A nanobody against a DUF732 domain-containing protein

An acidic protein surface is awkward to cover, because each carboxylate taken out of water needs a new partner, while the nonpolar groups between them need a close fit. This site on a DUF732 domain-containing protein from Paracoccaceae posed that problem across a helix and a neighbouring strand. All structures and binding outcomes described here were computed, and none was measured in an assay.

Target sequence: MGLASTLCLIAGGAHAQADHFANIELDPVATQAQCLSQARQALEILAASGGDDNPDISQGEWSTFGWNIPPLIADISVICPVFGGQAHPFATAHTTGDGNEPGDLIEAYAEIFNKF

Starting nanobody: EVQLVESGGGVVQPGGSLRLSCAASGFTLGLAVMYWYRQAAGIERELIASIDFNGGTDYVDSVKGRFTISRDNSENTMYLQMNSLRAEDTGLYYCAKRQYDRIGGTYYSNRPKDVWGQGTLVTVSS

Predicted starting complex, target first:
Amino acid sequence: MGLASTLCLIAGGAHAQADHFANIELDPVATQAQCLSQARQALEILAASGGDDNPDISQGEWSTFGWNIPPLIADISVICPVFGGQAHPFATAHTTGDGNEPGDLIEAYAEIFNKF
Amino acid sequence: EVQLVESGGGVVQPGGSLRLSCAASGFTLGLAVMYWYRQAAGIERELIASIDFNGGTDYVDSVKGRFTISRDNSENTMYLQMNSLRAEDTGLYYCAKRQYDRIGGTYYSNRPKDVWGQGTLVTVSS
Repeated sequence: MGLASTLCLIAGGAHAQADHFANIELDPVATQAQCLSQARQALEILAASGGDDNPDISQGEWSTFGWNIPPLIADISVICPVFGGQAHPFATAHTTGDGNEPGDLIEAYAEIFNKF
Repeated sequence: EVQLVESGGGVVQPGGSLRLSCAASGFTLGLAVMYWYRQAAGIERELIASIDFNGGTDYVDSVKGRFTISRDNSENTMYLQMNSLRAEDTGLYYCAKRQYDRIGGTYYSNRPKDVWGQGTLVTVSS
């Protein structure tokens, strides 16, 4: 029958946790190499402020990724596209769970990144 | 919804001390750049102190050595300890949060749009 049967089958607890994303366009930097270096350093600073002095950071040719960055335990991706003679960093933060909105974290990241 | 509520203002004699509080809700205070401003009658608001997410602080010259900004992240509250108060410190004290403008799901770090509290009155008089 109806919605009651469906809700029992779904087991509500599995739907209590949500994914949240926040994006930010950061200030341009001169080169892709600088963007990558600055992204890593900014992630290290952010993680240290949240008590993680050895954050898990991966880098590719045009991207930097931080895993489980405190205090929200977020995954943060920074890409460094180049156009118009500059790198134009774009960052995304992802969190799970109610009340873990990544907007605060991505704004903090921007404050660090843009002060270099 | 971001909200900031100041408290701890009052009347104090010159040379006295007060501690102001800024209780925050709707965001994680320890991740924000936070400010204290003051406004004397007939004057525009003046930035007097800031604290960043790293705990780095900055002060205007007129309050250096007398005022201390701090925060308690577990209580989501920022403080301003004001010592050696002077008559010119009289005014309405506001806390503010650095915030960026948001369009859809994206923030823009070149578009600051700070959020303000309602203020708490400090009167220094003999």

Numbering is sequential along each chain, with no antibody scheme. Every replacement was in the nanobody, and each variant was compared with the parent sequence, meaning the best design up to that point.

Lys97His, in CDR3, was predicted to give a worse binder. The lysine had formed a salt bridge with Glu107 on the target helix, and the variant could not be placed with confidence. Histidine, shorter and mostly uncharged, probably could not supply that pairing.

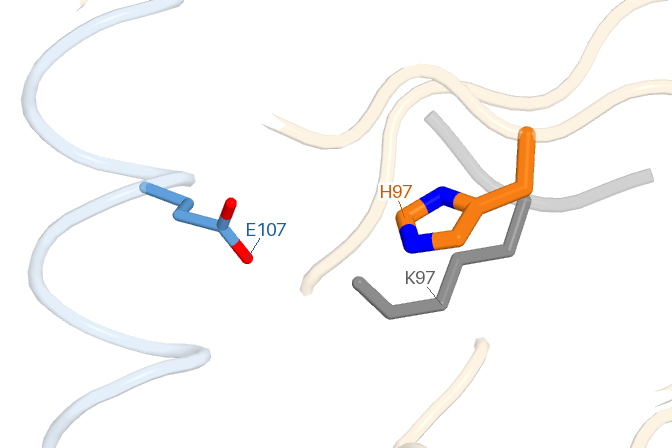
Lys97His beside target Glu107, with the old side chain gray, the new one orange and target residues blue. Only one of the repeated predictions is pictured each time, with dashes for its possible hydrogen bonds; a bond that most other predictions lack is treated as absent in the text.

With Phe27Trp, in CDR1, predicted binding weakened. The phenylalanine had only grazed target Asp104, and the tryptophan variant had no reliable bound arrangement. So marginal a contact does not explain the loss.

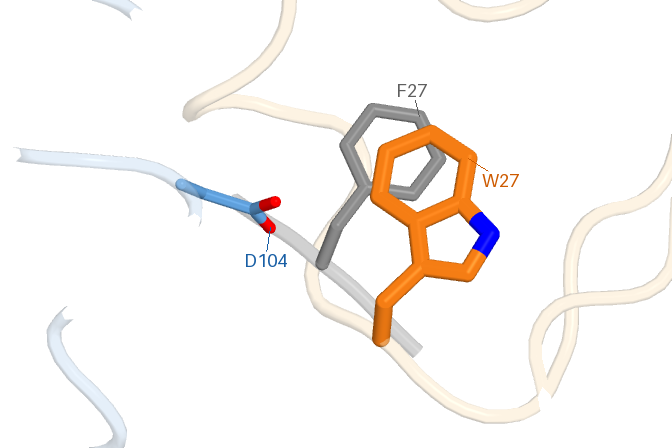
Phe27Trp with target Asp104.

According to the prediction, the Gln99Thr variant bound better than the parent sequence, and it was carried forward. In CDR3, glutamine had scarcely met target Glu107, whereas threonine hydrogen-bonded to it, perhaps because a short side chain holds its donor more steadily. Binder Thr106 also gained a hydrogen bond to target Asn23, although binder Gly105 lost one to that residue and binder Arg98 lost its salt bridge to target Glu111.

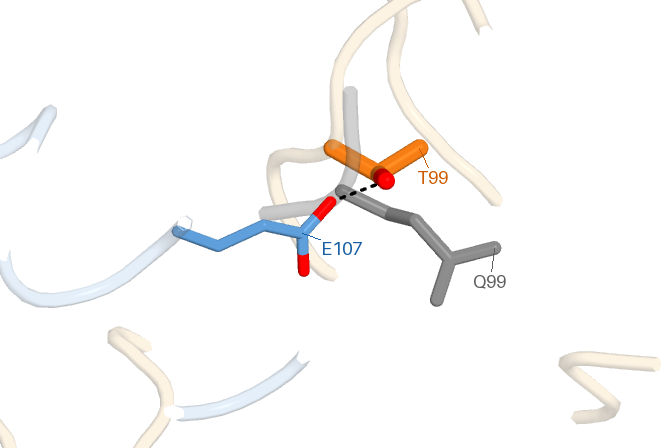
Gln99Thr with target Glu107.

Phe27Arg in CDR1 with Asn110Tyr in CDR3 was computed to make a far worse binder. The original residues had only brushed target Asp104 and Asp27, respectively, and no dependable complex emerged. Neither replacement can be blamed alone.

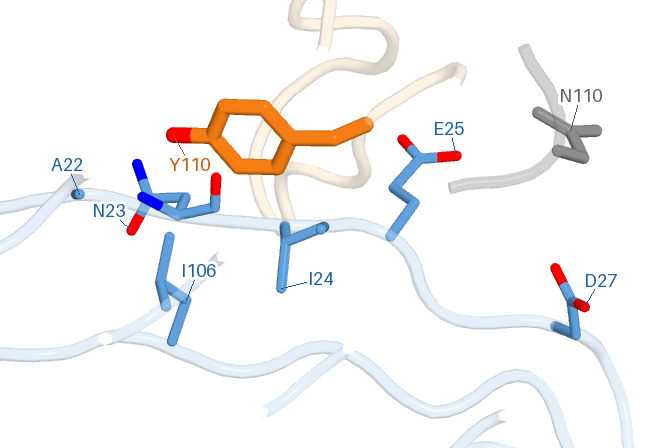
Asn110Tyr, laid onto the earlier design's pose, near target Ala22 to Glu25, Asp27 and Ile106.

Thr99Arg with Asn110Arg left predicted binding about unchanged, so the parent sequence stayed. Binder Arg99 replaced the hydrogen bond to target Glu107 with packing and a salt bridge, and binder Arg110 lay against target Asp27 and Pro28. Elsewhere, binder Thr28 and Thr106 lost hydrogen bonds to target Asp104 and Asn23, which may have offset those gains.

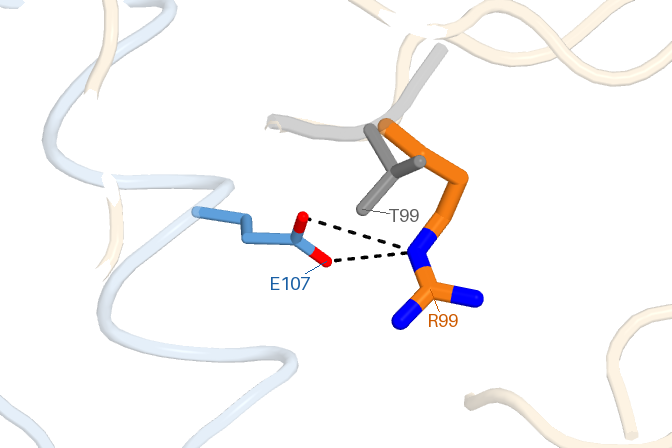
Thr99Arg with target Glu107.

The variant carrying Thr106Ile and Ser109Gly, where CDR3 ran along the target strand, was predicted to bind much like the parent sequence and was not kept. Isoleucine still rested on target Asn23, without threonine's hydrogen bond. Glycine gave up serine's bonds to target Asp27, but its backbone still paired with target Glu25 and bonded to Asn114. Main-chain pairing may have been enough to hold this stretch.

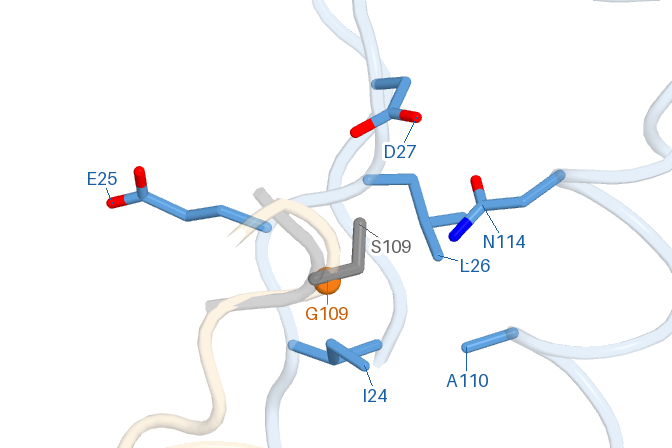
Ser109Gly with target Ile24 to Asp27, Ala110 and Asn114.

Lys97Val gave a worse predicted binder. The salt bridge to target Glu107 was no longer possible, and the nanobody's placement became uncertain. Taken with the histidine result, this suggested that the position needed lysine's reach, its charge or both.

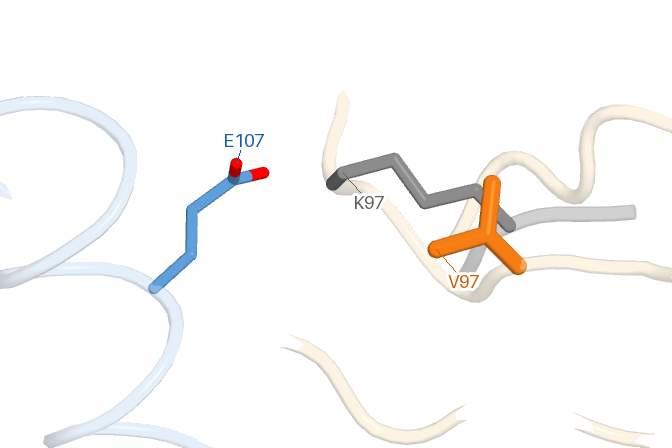
Lys97Val with target Glu107.

Phe53Val in CDR2 with Arg98Lys in CDR3 improved modelled binding, and both entered the parent sequence. Phenylalanine had leaned on target Ser49 and Ile112, while the smaller valine sat against Ala108. Lysine packed against target Glu111 and formed a salt bridge where arginine had been making only slight contact. Either a better fit to the helix or the restored charge pair could have been responsible.

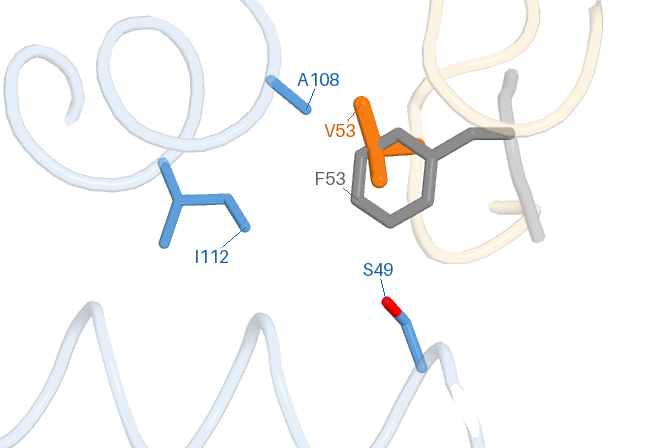
Phe53Val with target Ser49, Ala108 and Ile112.

The Asn54Thr variant, also in CDR2, was predicted to bind better and became the parent sequence. Asparagine had skimmed target Ile45 and Ser49, and threonine skimmed only Ile45, which explains little. The neighbouring binder Val53 gained contact with target Glu111, so the benefit may have come through a small adjustment of the loop.

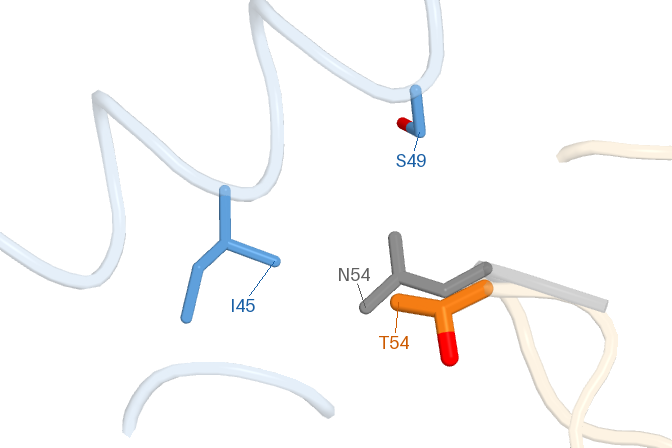
Asn54Thr with target Ile45 and Ser49.

Thr28Arg with Leu31Pro, both in CDR1, made a worse binder in the prediction. Arginine kept the backbone hydrogen bond to target Asp104, formed a salt bridge with it, and reached target Leu72 and the Glu101 backbone. Leucine, however, had nestled among target Pro71, Asp104, Leu105 and Ala108, and proline made only glancing contact with Asp104 and Ala108. The lost packing probably outweighed the new polar contacts, though the replacements were not tested separately.

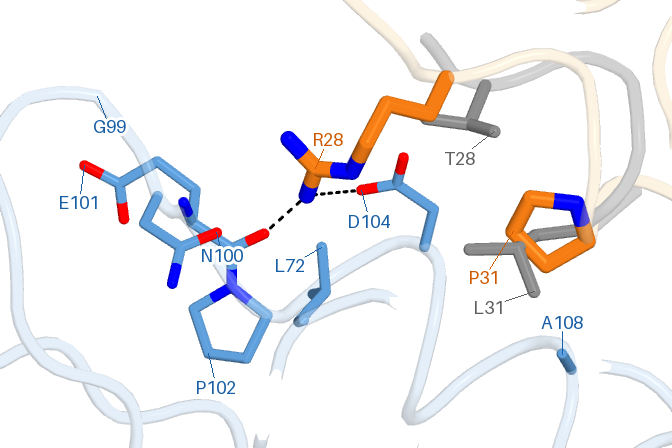
Thr28Arg and Leu31Pro with target Leu72, Glu101, Asp104 and Ala108.

Tyr100Lys, in CDR3, weakened predicted binding. Tyrosine had covered target Ile24, Glu107 and Ala110, hydrogen-bonding to Glu111 and, through its backbone, to Glu107. Lysine offered only a salt bridge to Glu111. The nanobody shifted, its Lys97 switched from target Glu107 to Asp104, and its Thr28 lost both hydrogen bonds to Asp104. A complementary charge apparently could not replace the ring's broad surface.

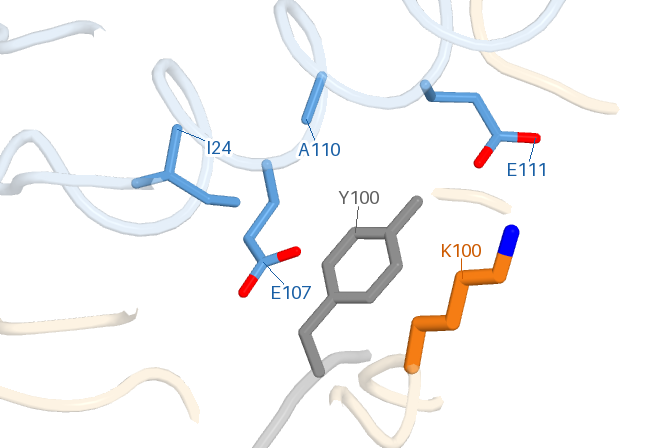
Tyr100Lys with target Ile24, Glu107, Ala110 and Glu111.

According to the prediction, the Leu31Gln variant bound far worse than the parent sequence. Leucine's packing against target Pro71, Asp104, Leu105 and Ala108 gave way to a complex too uncertain to interpret. Glutamine is similar in size, so the likely penalty was putting an amide into a largely nonpolar patch.

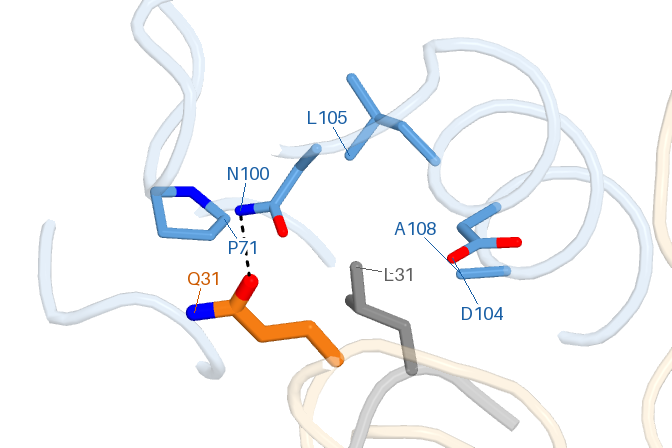
Leu31Gln with target Pro71, Asn100, Asp104, Leu105 and Ala108.

Gly105His with Lys113Tyr, both in CDR3, gave a better predicted binder, and the pair was carried forward. Histidine kept glycine's backbone pairing with target Asn23, and neither residue at binder position 113 touched the target consistently. Binder Tyr100 exchanged packing against target Ile24 for packing against Glu111. These contacts neither explain the gain clearly nor assign it to one replacement.

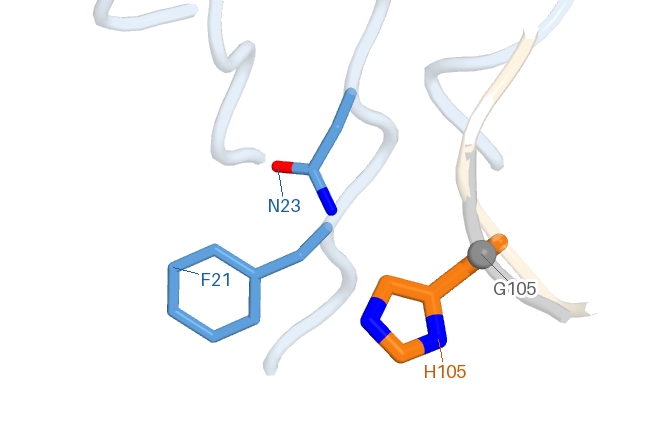
Gly105His with target Phe21 and Asn23.

With Leu31Phe, computed binding fell far below that of the parent sequence. Leucine had fitted between target Pro71 and the helix, but the phenylalanine variant found no convincing position. Since both are hydrophobic, the patch probably selected for size and shape as well.

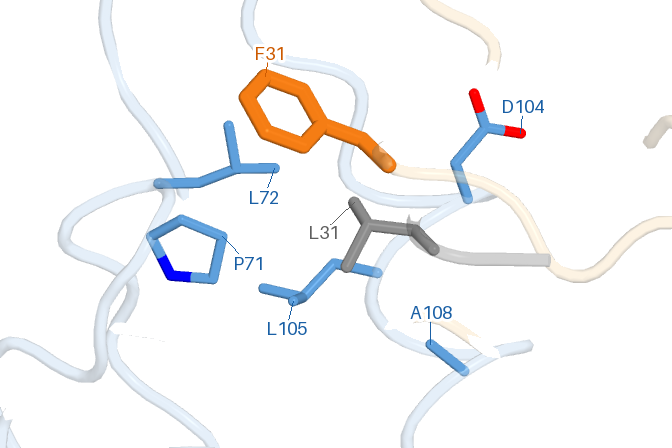
Leu31Phe with target Pro71, Leu72, Asp104, Leu105 and Ala108.

Tyr100Lys, now made in the updated parent sequence, was predicted to bind far worse. A lone salt bridge to target Glu111 replaced tyrosine's hydrogen bonds and its packing across Glu107, Ala110 and Glu111. Binder Thr99 also lost its hydrogen bond to target Glu107, and binder Val53 and Ser109 lost packing, suggesting that the ring helped seat other parts of the interface.

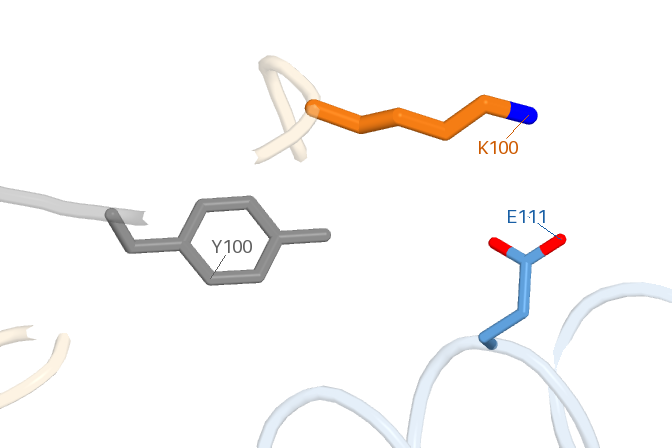
Tyr100Lys with target Glu111, the old binder laid onto the new pose.

Ser109Val was modelled as a far worse binder. Serine had hydrogen-bonded to target Glu25, Asp27 and Asn114. Valine made none of these bonds and, in a shifted complex, lay against target Ile24, Gly103, Ile106 and Glu107, while binder Leu31 lost contact with target Asp104 and Ala108. Glycine had been tolerated here alongside Thr106Ile, so branched bulk probably mattered more than the missing hydroxyl.

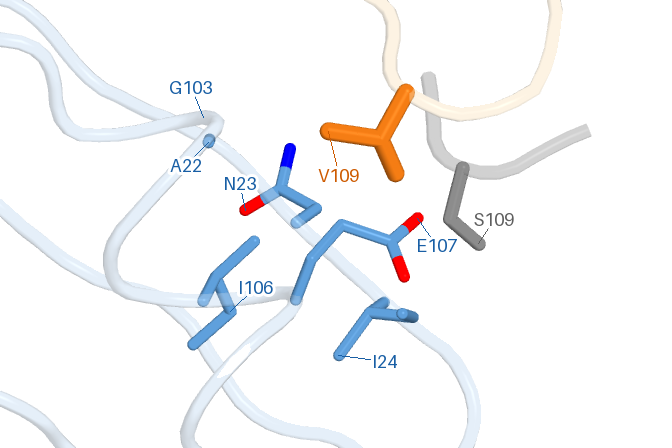
Ser109Val with target Ala22 to Ile24, Gly103, Ile106 and Glu107, the old binder laid onto the new pose.

The best design overall carried Phe53Val, Asn54Thr, Arg98Lys, Gln99Thr, Gly105His and Lys113Tyr. It was predicted to bind far better than the start, with a confidently modelled interface.

Final nanobody: EVQLVESGGGVVQPGGSLRLSCAASGFTLGLAVMYWYRQAAGIERELIASIDVTGGTDYVDSVKGRFTISRDNSENTMYLQMNSLRAEDTGLYYCAKKTYDRIGHTYYSNRPYDVWGQGTLVTVSS

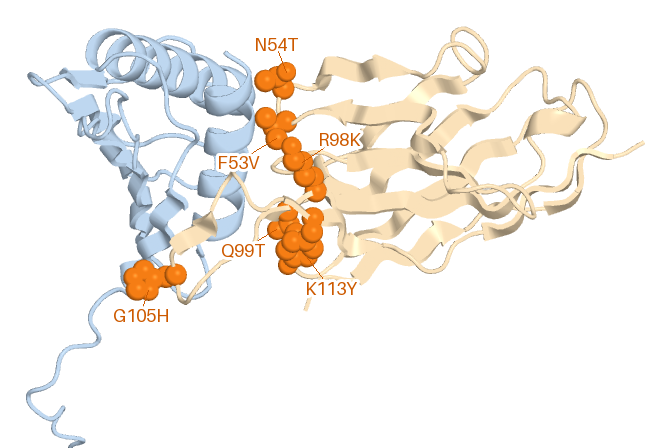
The whole final complex, with the target pale blue, the binder pale orange and side chains that differ from the start as orange spheres.

Along the target's acidic helix, the predictions favored well-placed partners for the carboxylates: binder Lys97 and Thr99 for target Glu107, binder Lys98 for target Glu111, and the ring of binder Tyr100 across both. They favored leucine at binder position 31, against target Pro71 and Leu105, and compact side chains at 53 and 54 near target Ile112, although Val53 and Lys98 were tested only together. Along the target strand, they favored backbone pairing of binder residues 105, 107 and 109 with target Asn23 and Glu25, with a small residue at 109.

The predictions argued against removing the binder's lysine at 97, a polar or aromatic residue at 31, tryptophan at 27 and branched bulk at 109. Added positive charge brought no predicted gain in the variants that tried it, and even on this acidic surface, a new salt bridge was a poor trade for established packing.